# Minibinder edits against a bacterial cyclophilin-like domain-containing protein

Target sequence: MKLKMTIGQDEYIATLIDSKAVEGFITQLPLKLTLQDYAGAEKISDLPARLSAEGSPPGTAASIGDLAYYAPWGNLAIFYKSSGYASGLIKLGSIEYNAKKLASYNKPIEALLEIVNE

Starting binder: DRREKRQKMLELLRNAYGDAAAAEDIAEEMREEGVISEEDAEKMIEYLDDIKEYAEKAISILQ

Predicted structure:
Amino acid sequence: MKLKMTIGQDEYIATLIDSKAVEGFITQLPLKLTLQDYAGAEKISDLPARLSAEGSPPGTAASIGDLAYYAPWGNLAIFYKSSGYASGLIKLGSIEYNAKKLASYNKPIEALLEIVNE
Amino acid sequence: DRREKRQKMLELLRNAYGDAAAAEDIAEEMREEGVISEEDAEKMIEYLDDIKEYAEKAISILQ
């Protein structure tokens, strides 16, 4: 299953994993989110509703391109740098290409997230 | 270097928040299983909430 994220003229495609968290995430789509930078490594925005952590590891590290949910704050996190293990971080999927371009957005930006029907 | 230290501090502070939140989940499980008393569980969660609050305050200084 694939997700499209549109930021202005930029489009990103992510492959979602098979999990309870992803099932809940999909039910909230399409979403218009305001992404903000966190720690120079990721773009974040709160989700309208919490995701289930059932069946997910208690935490994970993040690789470049990872799409994740940070359960303690209830936010989507999209990584453009690697980050160490964090309790409560739940992987949802990964951006296929060009995730490092996310670093180029130096202000809060609007992103449209939607499922791709293929 | 200065940007790198700010970024590392933000990562560490969010981890402190997340670890306190994970500890709250464990305190709830201990209460349900009778490992600690209701009173001790309430105090533990109160202290962990304080850790979360102060971690967020520290983060706000850097943002």
């Amino acid at each position: 299953m694939k997700l499209k994220m549109t930021i202005g003229q930029d489009e990103y495609i992510a492959t979602l994993i098979d999990s309870k968290a992803v099932e809940g995430f999909i039910t909230q789509l399409p979403l218009k989110l305001t992404l903000q930078d966190y720690a120079g490594a990721e773009k974040i925005s709160d989700l309208p509703a919490r995701l289930s952590a059932e069946g997910s590891p208690p935490g994970t590290a993040a690789s470049i391109g990872d799409l994740a949910y940070y359960a303690p704050w209830g936010n989507l996190a999209i990584f453009y740098k690697s980050s160490g293990y964090a309790s409560g971080l739940i992987k949802l999927g990964s951006i296929e290409y060009n995730a490092k371009k996310l670093a180029s957005y130096n202000k809060p930006i609007e992103a449209l997230l939607e499922i791709v029907n293929e | 270097d200065r940007r790198e230290k700010r970024q590392k501090m933000l990562e560490l502070l969010r981890n402190a928040y997340g670890d306190a939140a994970a500890a709250e989940d464990i305190a709830e499980e201990m209460r349900e299983e009778g490992v600690i008393s209701e009173e001790d569980a309430e105090k533990m969660i109160e202290y962990l909430d304080d850790i979360k609050e102060y971690a967020e305050k520290a983060i706000s200084i850097l943002q």

All structures and outcomes here were predicted computationally, and none was tested experimentally.

## Glutamine 7 to arginine, glutamate 11 to serine, arginine 14 to histidine, alanine 22 to tyrosine

On the binder's first helix, Arg14 packed against target Tyr38, Tyr70 and Trp73, formed a salt bridge with Glu42 and made a backbone hydrogen bond to Tyr70. Gln7 rested on target Ala39 and Gly40, while Glu11 and Ala22 were peripheral.

This candidate was predicted to perform far worse than the starting design, which remained the incumbent. No reliable pose emerged. Histidine, shorter and mostly neutral, probably could not replace arginine's salt bridge, though any of the edits could have contributed.

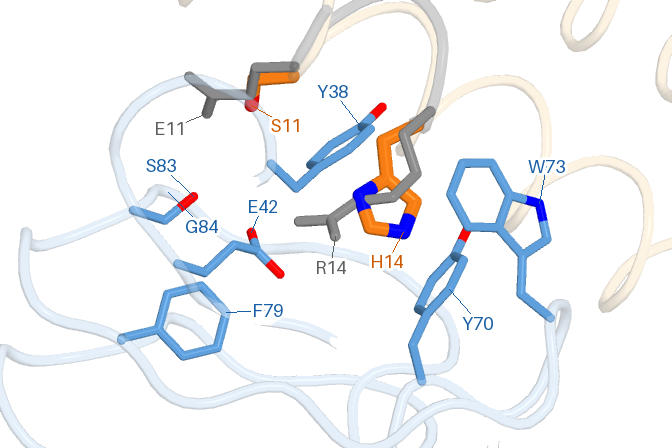
Arginine 14 to histidine and glutamate 11 to serine near target Tyr38, Glu42, Tyr70 and Trp73, with old side chains gray, new ones orange and target residues blue. Here and below, any dashes link polar atoms that lie close in one sampled model; a bond that most other predictions lack is treated as absent in the text.

## Leucine 10 to valine, glutamate 11 to asparagine, tyrosine 17 to proline, glutamine 63 to lysine

Binder Leu10 packed on target Tyr38 and Ala39, with a backbone hydrogen bond to Tyr38. Tyr17 lay against target Pro72 and Trp73, whereas Glu11 and the terminal Gln63 only grazed the surface.

The edited binder fell far below the incumbent in predicted binding and could not be placed confidently. Proline may have distorted the contact helix while removing an aromatic ring.

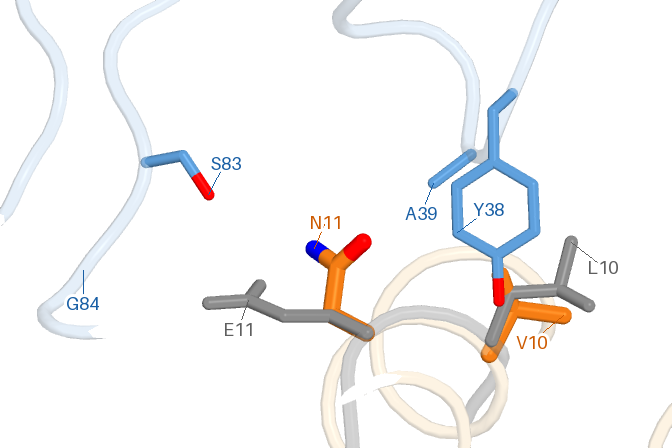
Leucine 10 to valine and glutamate 11 to asparagine, overlaid on the earlier pose near target Tyr38 and Ala39.

## Glutamine 7 to lysine, leucine 10 to arginine, isoleucine 59 to threonine

Binder Gln7 and Leu10 shared target Ala39, and Ile59, on the second helix, packed on target Trp73.

Our calculations indicated that these edits strongly disfavored complex formation. The pose was uncertain, perhaps because two nonpolar contacts had been handed to charged or polar side chains.

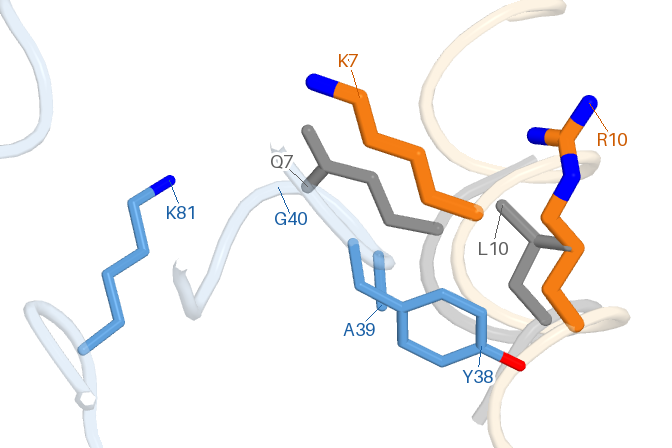
Glutamine 7 to lysine and leucine 10 to arginine near target Tyr38, Ala39 and Gly40.

## Glycine 18 to leucine, alanine 21 to asparagine, glutamate 56 to tyrosine, isoleucine 59 to valine

Binder Gly18 made a backbone hydrogen bond to target Tyr70, and Ala21 sat on Pro72. Ile59 packed on target Trp73, which Glu56 brushed.

Scored against the incumbent, this candidate had far worse predicted binding and no dependable pose. Leucine may have been too bulky where glycine let the helix approach closely.

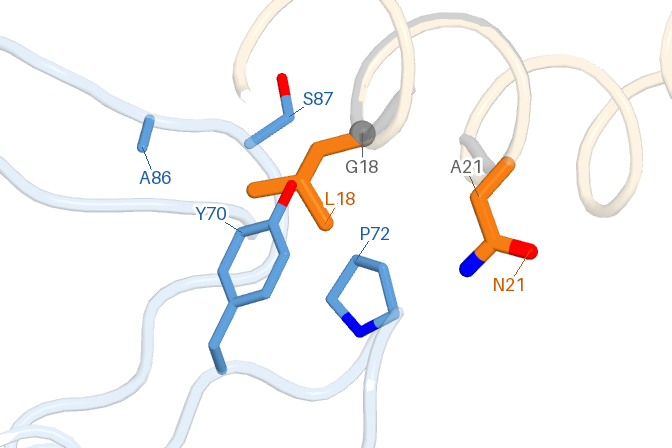
Glycine 18 to leucine and alanine 21 to asparagine, overlaid on the earlier pose near target Tyr70 and Pro72.

## Leucine 10 to glutamine, asparagine 15 to aspartate, glutamate 56 to aspartate

Binder Leu10 covered target Tyr38 and Ala39. Asn15 skimmed target Tyr85 and Ala86, and Glu56 skimmed Trp73.

The candidate lost much of its predicted affinity, and its placement was unresolved. A polar amide replacing leucine against a nonpolar patch was one plausible cause.

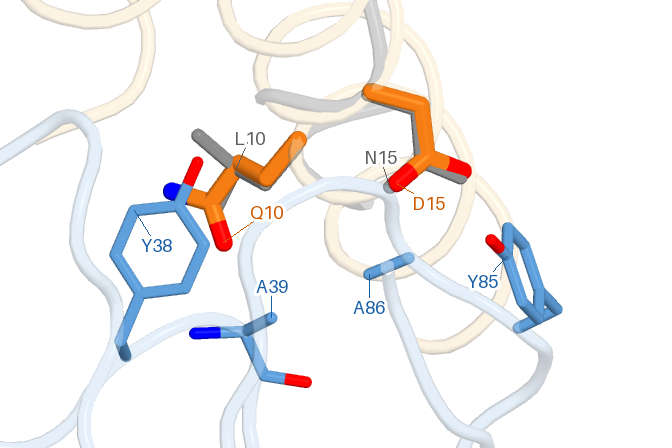
Leucine 10 to glutamine and asparagine 15 to aspartate, overlaid on the earlier pose near target Tyr38, Ala39, Tyr85 and Ala86.

## Glutamine 7 to asparagine

Binder Gln7 packed on Ala39 and Gly40 in a target loop.

The asparagine form was predicted to perform better and became the incumbent. Asn7 kept the Ala39 contact but no longer packed on Gly40. The shorter amide may have fitted the loop more comfortably, although the contacts alone did not explain the gain.

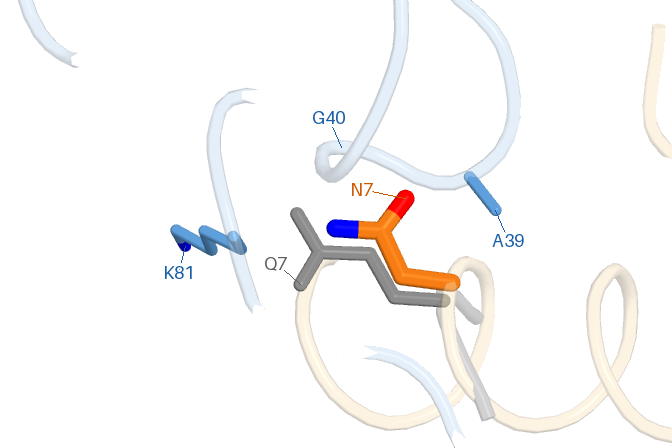
Glutamine 7 to asparagine near target Ala39, Gly40 and Lys81.

## Leucine 10 to isoleucine, aspartate 19 to glutamate, glutamate 56 to leucine, isoleucine 59 to valine

Binder Asp19 hydrogen-bonded to target Ser87, Leu10 packed on Tyr38 and Ala39, and Ile59 and, marginally, Glu56 met Trp73.

The resulting binder badly underperformed the incumbent in the prediction and lacked a credible pose. Three edits were conservative, suggesting that side-chain shape mattered as well as chemical class.

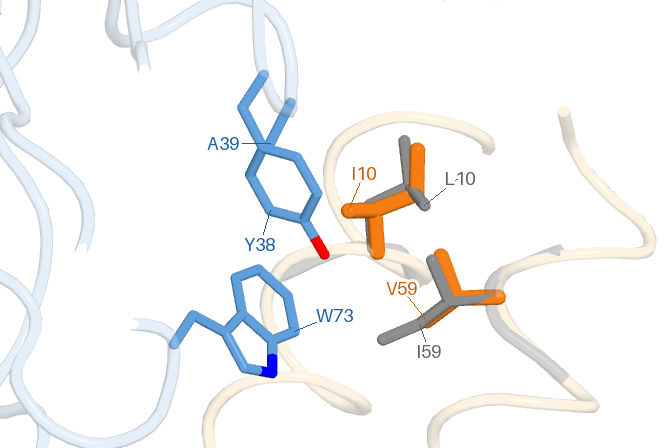
Leucine 10 to isoleucine and isoleucine 59 to valine, overlaid on the earlier pose near target Tyr38, Ala39 and Trp73.

## Asparagine 7 to methionine, arginine 14 to methionine, isoleucine 59 to phenylalanine

Binder Asn7 touched target Ala39, Arg14 paired with Glu42 among the aromatic rings, and Ile59 leaned on Trp73.

Our calculations indicated that these edits heavily disfavored the complex, leaving its geometry uncertain. Methionine 14 offered a long chain but no charge, so the missing salt bridge may have contributed.

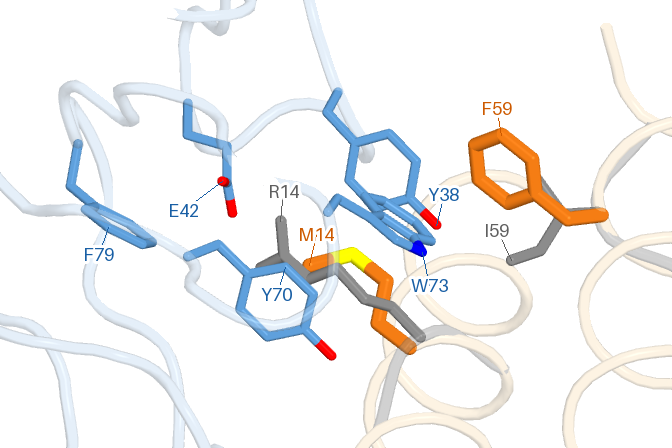
Arginine 14 to methionine and isoleucine 59 to phenylalanine, overlaid on the earlier pose near target Tyr38, Glu42 and Trp73.

## Glutamate 11 to arginine, arginine 14 to tyrosine, aspartate 19 to proline, glutamate 56 to methionine

Binder Arg14 and Asp19 made polar contacts with target Glu42 and Ser87, respectively. Glu11 and Glu56 lay at the interface's edge.

This candidate's computed binding was judged far worse, with no trustworthy pose. Neither tyrosine nor proline could be expected to reproduce those polar contacts, and proline may also have strained the helix.

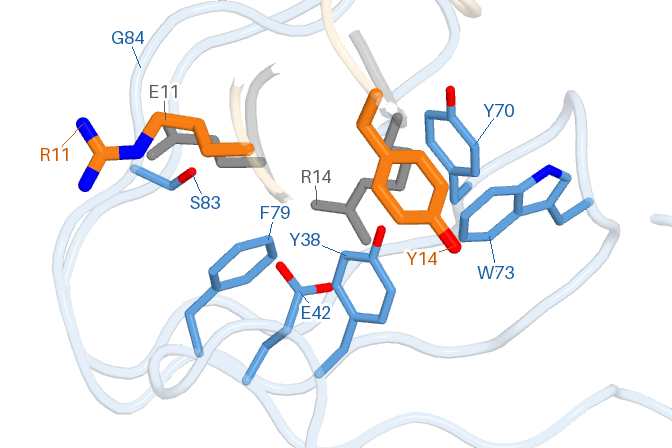
Arginine 14 to tyrosine and glutamate 11 to arginine, overlaid on the earlier pose near target Tyr38, Glu42 and Tyr70.

## Leucine 10 to phenylalanine, tyrosine 17 to phenylalanine, aspartate 19 to glutamate, isoleucine 59 to valine

Binder Leu10 met target Tyr38 and Ala39, Tyr17 met Pro72 and Trp73, Asp19 bonded to Ser87, and Ile59 packed on Trp73.

Predicted affinity dropped sharply. Phe10, Phe17 and Glu19 preserved their predecessors' contacts, but Val59 left target Trp73 and only grazed Tyr38. Valine may have been too short, though that edit was never isolated.

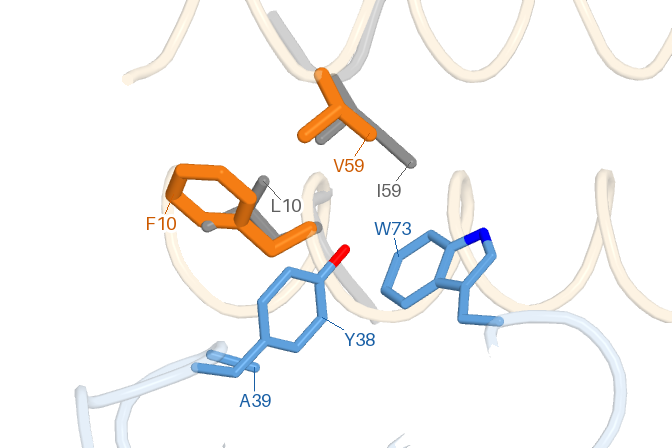
Leucine 10 to phenylalanine and isoleucine 59 to valine near target Tyr38, Ala39 and Trp73.

## Asparagine 7 to glutamine, glutamate 11 to glutamine, tyrosine 17 to arginine

Binder Asn7 rested on target Ala39, with Glu11 nearby, while Tyr17 covered target Pro72 and Trp73.

This form was predicted to perform far worse than the incumbent and had no well-defined pose. It undid the earlier gain at position 7, and flexible, charged arginine probably suited the two target rings less well than tyrosine.

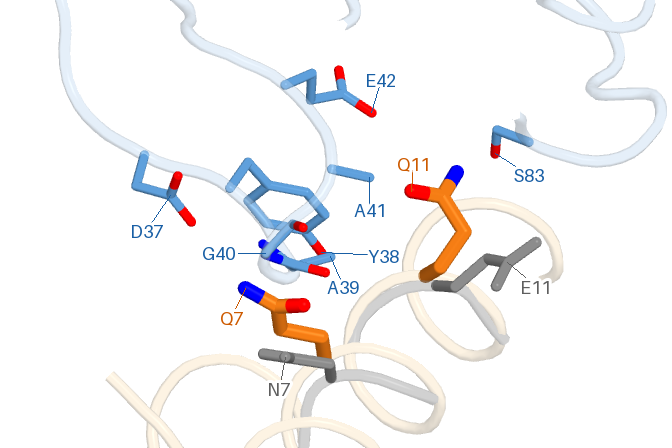
Glutamate 11 to glutamine and asparagine 7 to glutamine, overlaid on the earlier pose near target Ala39, Gly40 and Ser83.

## Aspartate 1 to serine, glutamate 33 to alanine, glutamate 56 to methionine

Binder Asp1 and Glu33 had no lasting target contact, and Glu56 only brushed target Trp73.

The edited binder was predicted to outbind the incumbent, and all three edits were carried forward. Met56 now packed on Trp73, while Ser1 and Ala33 stayed clear. Methionine's flexible, nonpolar chain plausibly suited the indole ring, but the gain belonged to the set, and the same edit had appeared in a much poorer candidate.

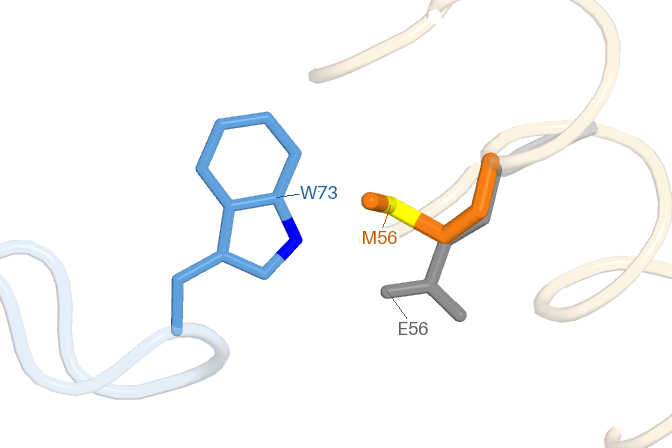
Glutamate 56 to methionine beside target Trp73.

## Glutamate 11 to isoleucine, glutamate 28 to arginine, glutamate 29 to lysine, tyrosine 54 to serine

In the incumbent, binder Glu11 hydrogen-bonded to the backbone of target Gly84. Glu28, Glu29 and Tyr54 made no persistent target contact.

Our calculations indicated that these edits favored complex formation, and the candidate became the incumbent. Ile11 traded the hydrogen bond for packing on target Ala39, while the other three remained out of contact. Added nonpolar burial may have helped, as might the binder's more positive charge.

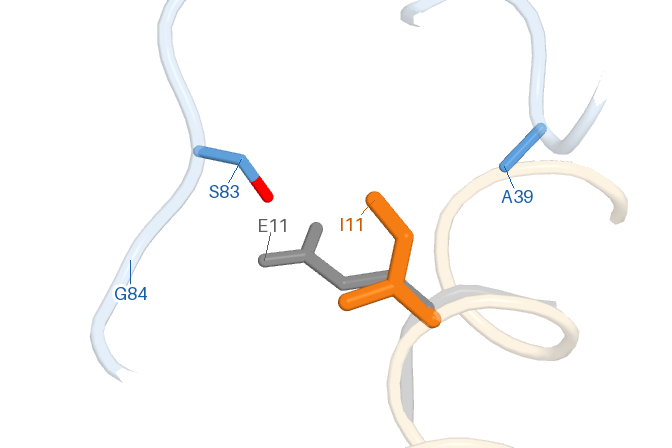
Glutamate 11 to isoleucine near target Ala39, Ser83 and Gly84.

## Glycine 18 to tyrosine

Binder Gly18 lay close to the target, making a backbone hydrogen bond to Tyr70.

The tyrosine candidate's predicted binding was judged far worse, and no convincing pose remained. This single edit, consistent with the earlier leucine candidate, suggested that position 18 had no room for a large side chain.

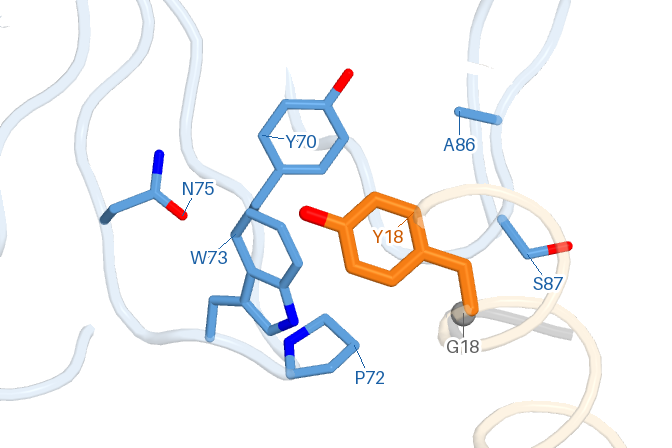
Glycine 18 to tyrosine near target Tyr70, Pro72, Ala86 and Ser87.

## Arginine 14 to valine, methionine 56 to leucine, glutamine 63 to valine

Binder Arg14 reached target Glu42, Met56 packed on Trp73, and Gln63 skimmed Tyr38.

The candidate suffered a large loss of predicted affinity and could not be positioned reliably. Valine 14 lacked both arginine's reach and its charge, which probably contributed.

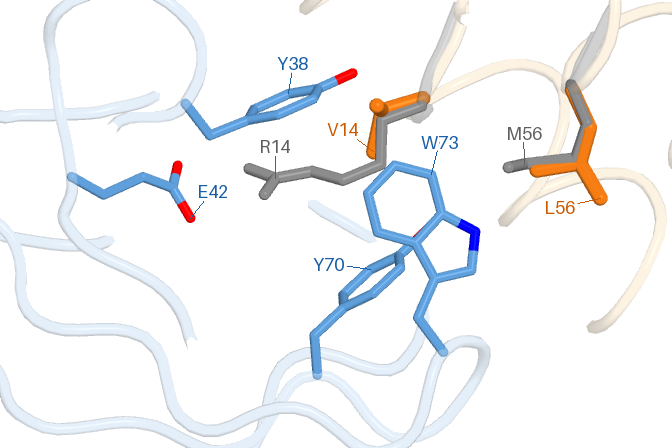
Arginine 14 to valine and methionine 56 to leucine, overlaid on the earlier pose near target Glu42 and Trp73.

## Leucine 10 to phenylalanine, arginine 14 to lysine, asparagine 15 to serine, tyrosine 17 to leucine

Binder Leu10, Arg14 and Tyr17 together covered target Tyr38, Ala39, Glu42, Tyr70, Pro72 and Trp73. Asn15 made only glancing contact.

This form was predicted to perform far worse than the incumbent, with an uncertain pose. Lysine kept the charge but lacked the flat guanidinium group that suits aromatic neighbors, although the accompanying edits could equally have been responsible.

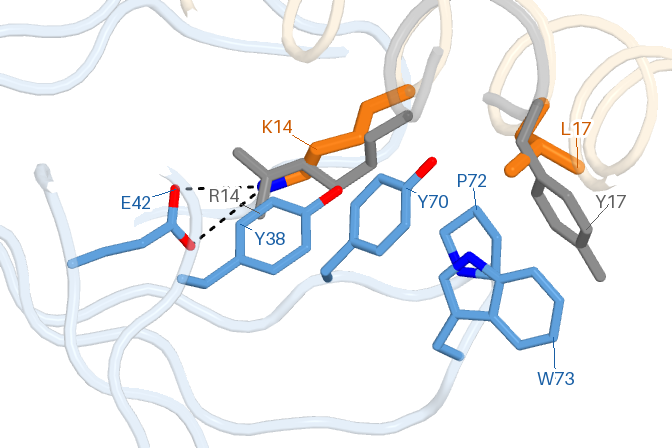
Arginine 14 to lysine and tyrosine 17 to leucine near target Glu42, Pro72 and Trp73.

## Asparagine 7 to glutamine, tyrosine 17 to phenylalanine, alanine 21 to glycine

Binder Asn7 packed on target Ala39 and Tyr17 on Pro72 and Trp73. Ala21 by now only brushed Pro72.

The edited binder was predicted to underperform the incumbent. Gln7 regained target Gly40, Phe17 kept both ring contacts, and Gly21 lost touch with the target. Reversing the favorable edit at position 7 may have contributed, as may glycine's tendency to loosen helices.

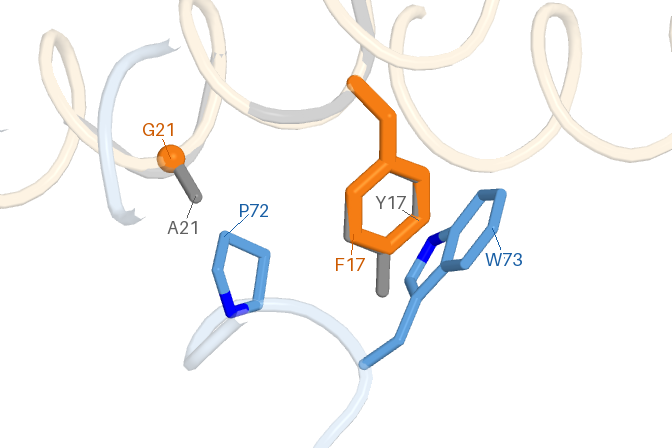
Tyrosine 17 to phenylalanine and alanine 21 to glycine near target Pro72 and Trp73.

## The final design and what the predictions favored

Best design overall: SRREKRNKMLILLRNAYGDAAAAEDIARKMREAGVISEEDAEKMIEYLDDIKESAMKAISILQ

It carried Ser1, Asn7, Ile11, Arg28, Lys29, Ala33, Ser54 and Met56. Its predicted binding was far better than the starting design's, and its interface was confidently modelled.

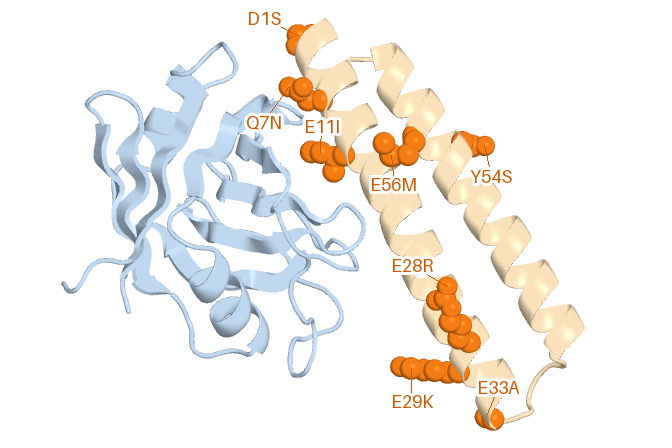
The final complex, with the target pale blue, the binder pale orange and side chains that differ from the start as orange spheres.

The predictions favored keeping the first helix's core: Leu10 on target Tyr38 and Ala39, Arg14 between the aromatic rings and Glu42, Tyr17 on Pro72 and Trp73, Gly18 close to Tyr70, and Asp19 bonded to Ser87. Around that core, they favored a short amide at binder position 7 and nonpolar side chains at 11, against target Ala39, and at 56 and 59, against Trp73.

They disfavored bulk at position 18, and every candidate that replaced Leu10, Arg14, Tyr17, Asp19 or Ile59 or put proline in the contact helix. Only the preferences at 7 and 18 rested on single edits, and the rest were inferred from combinations.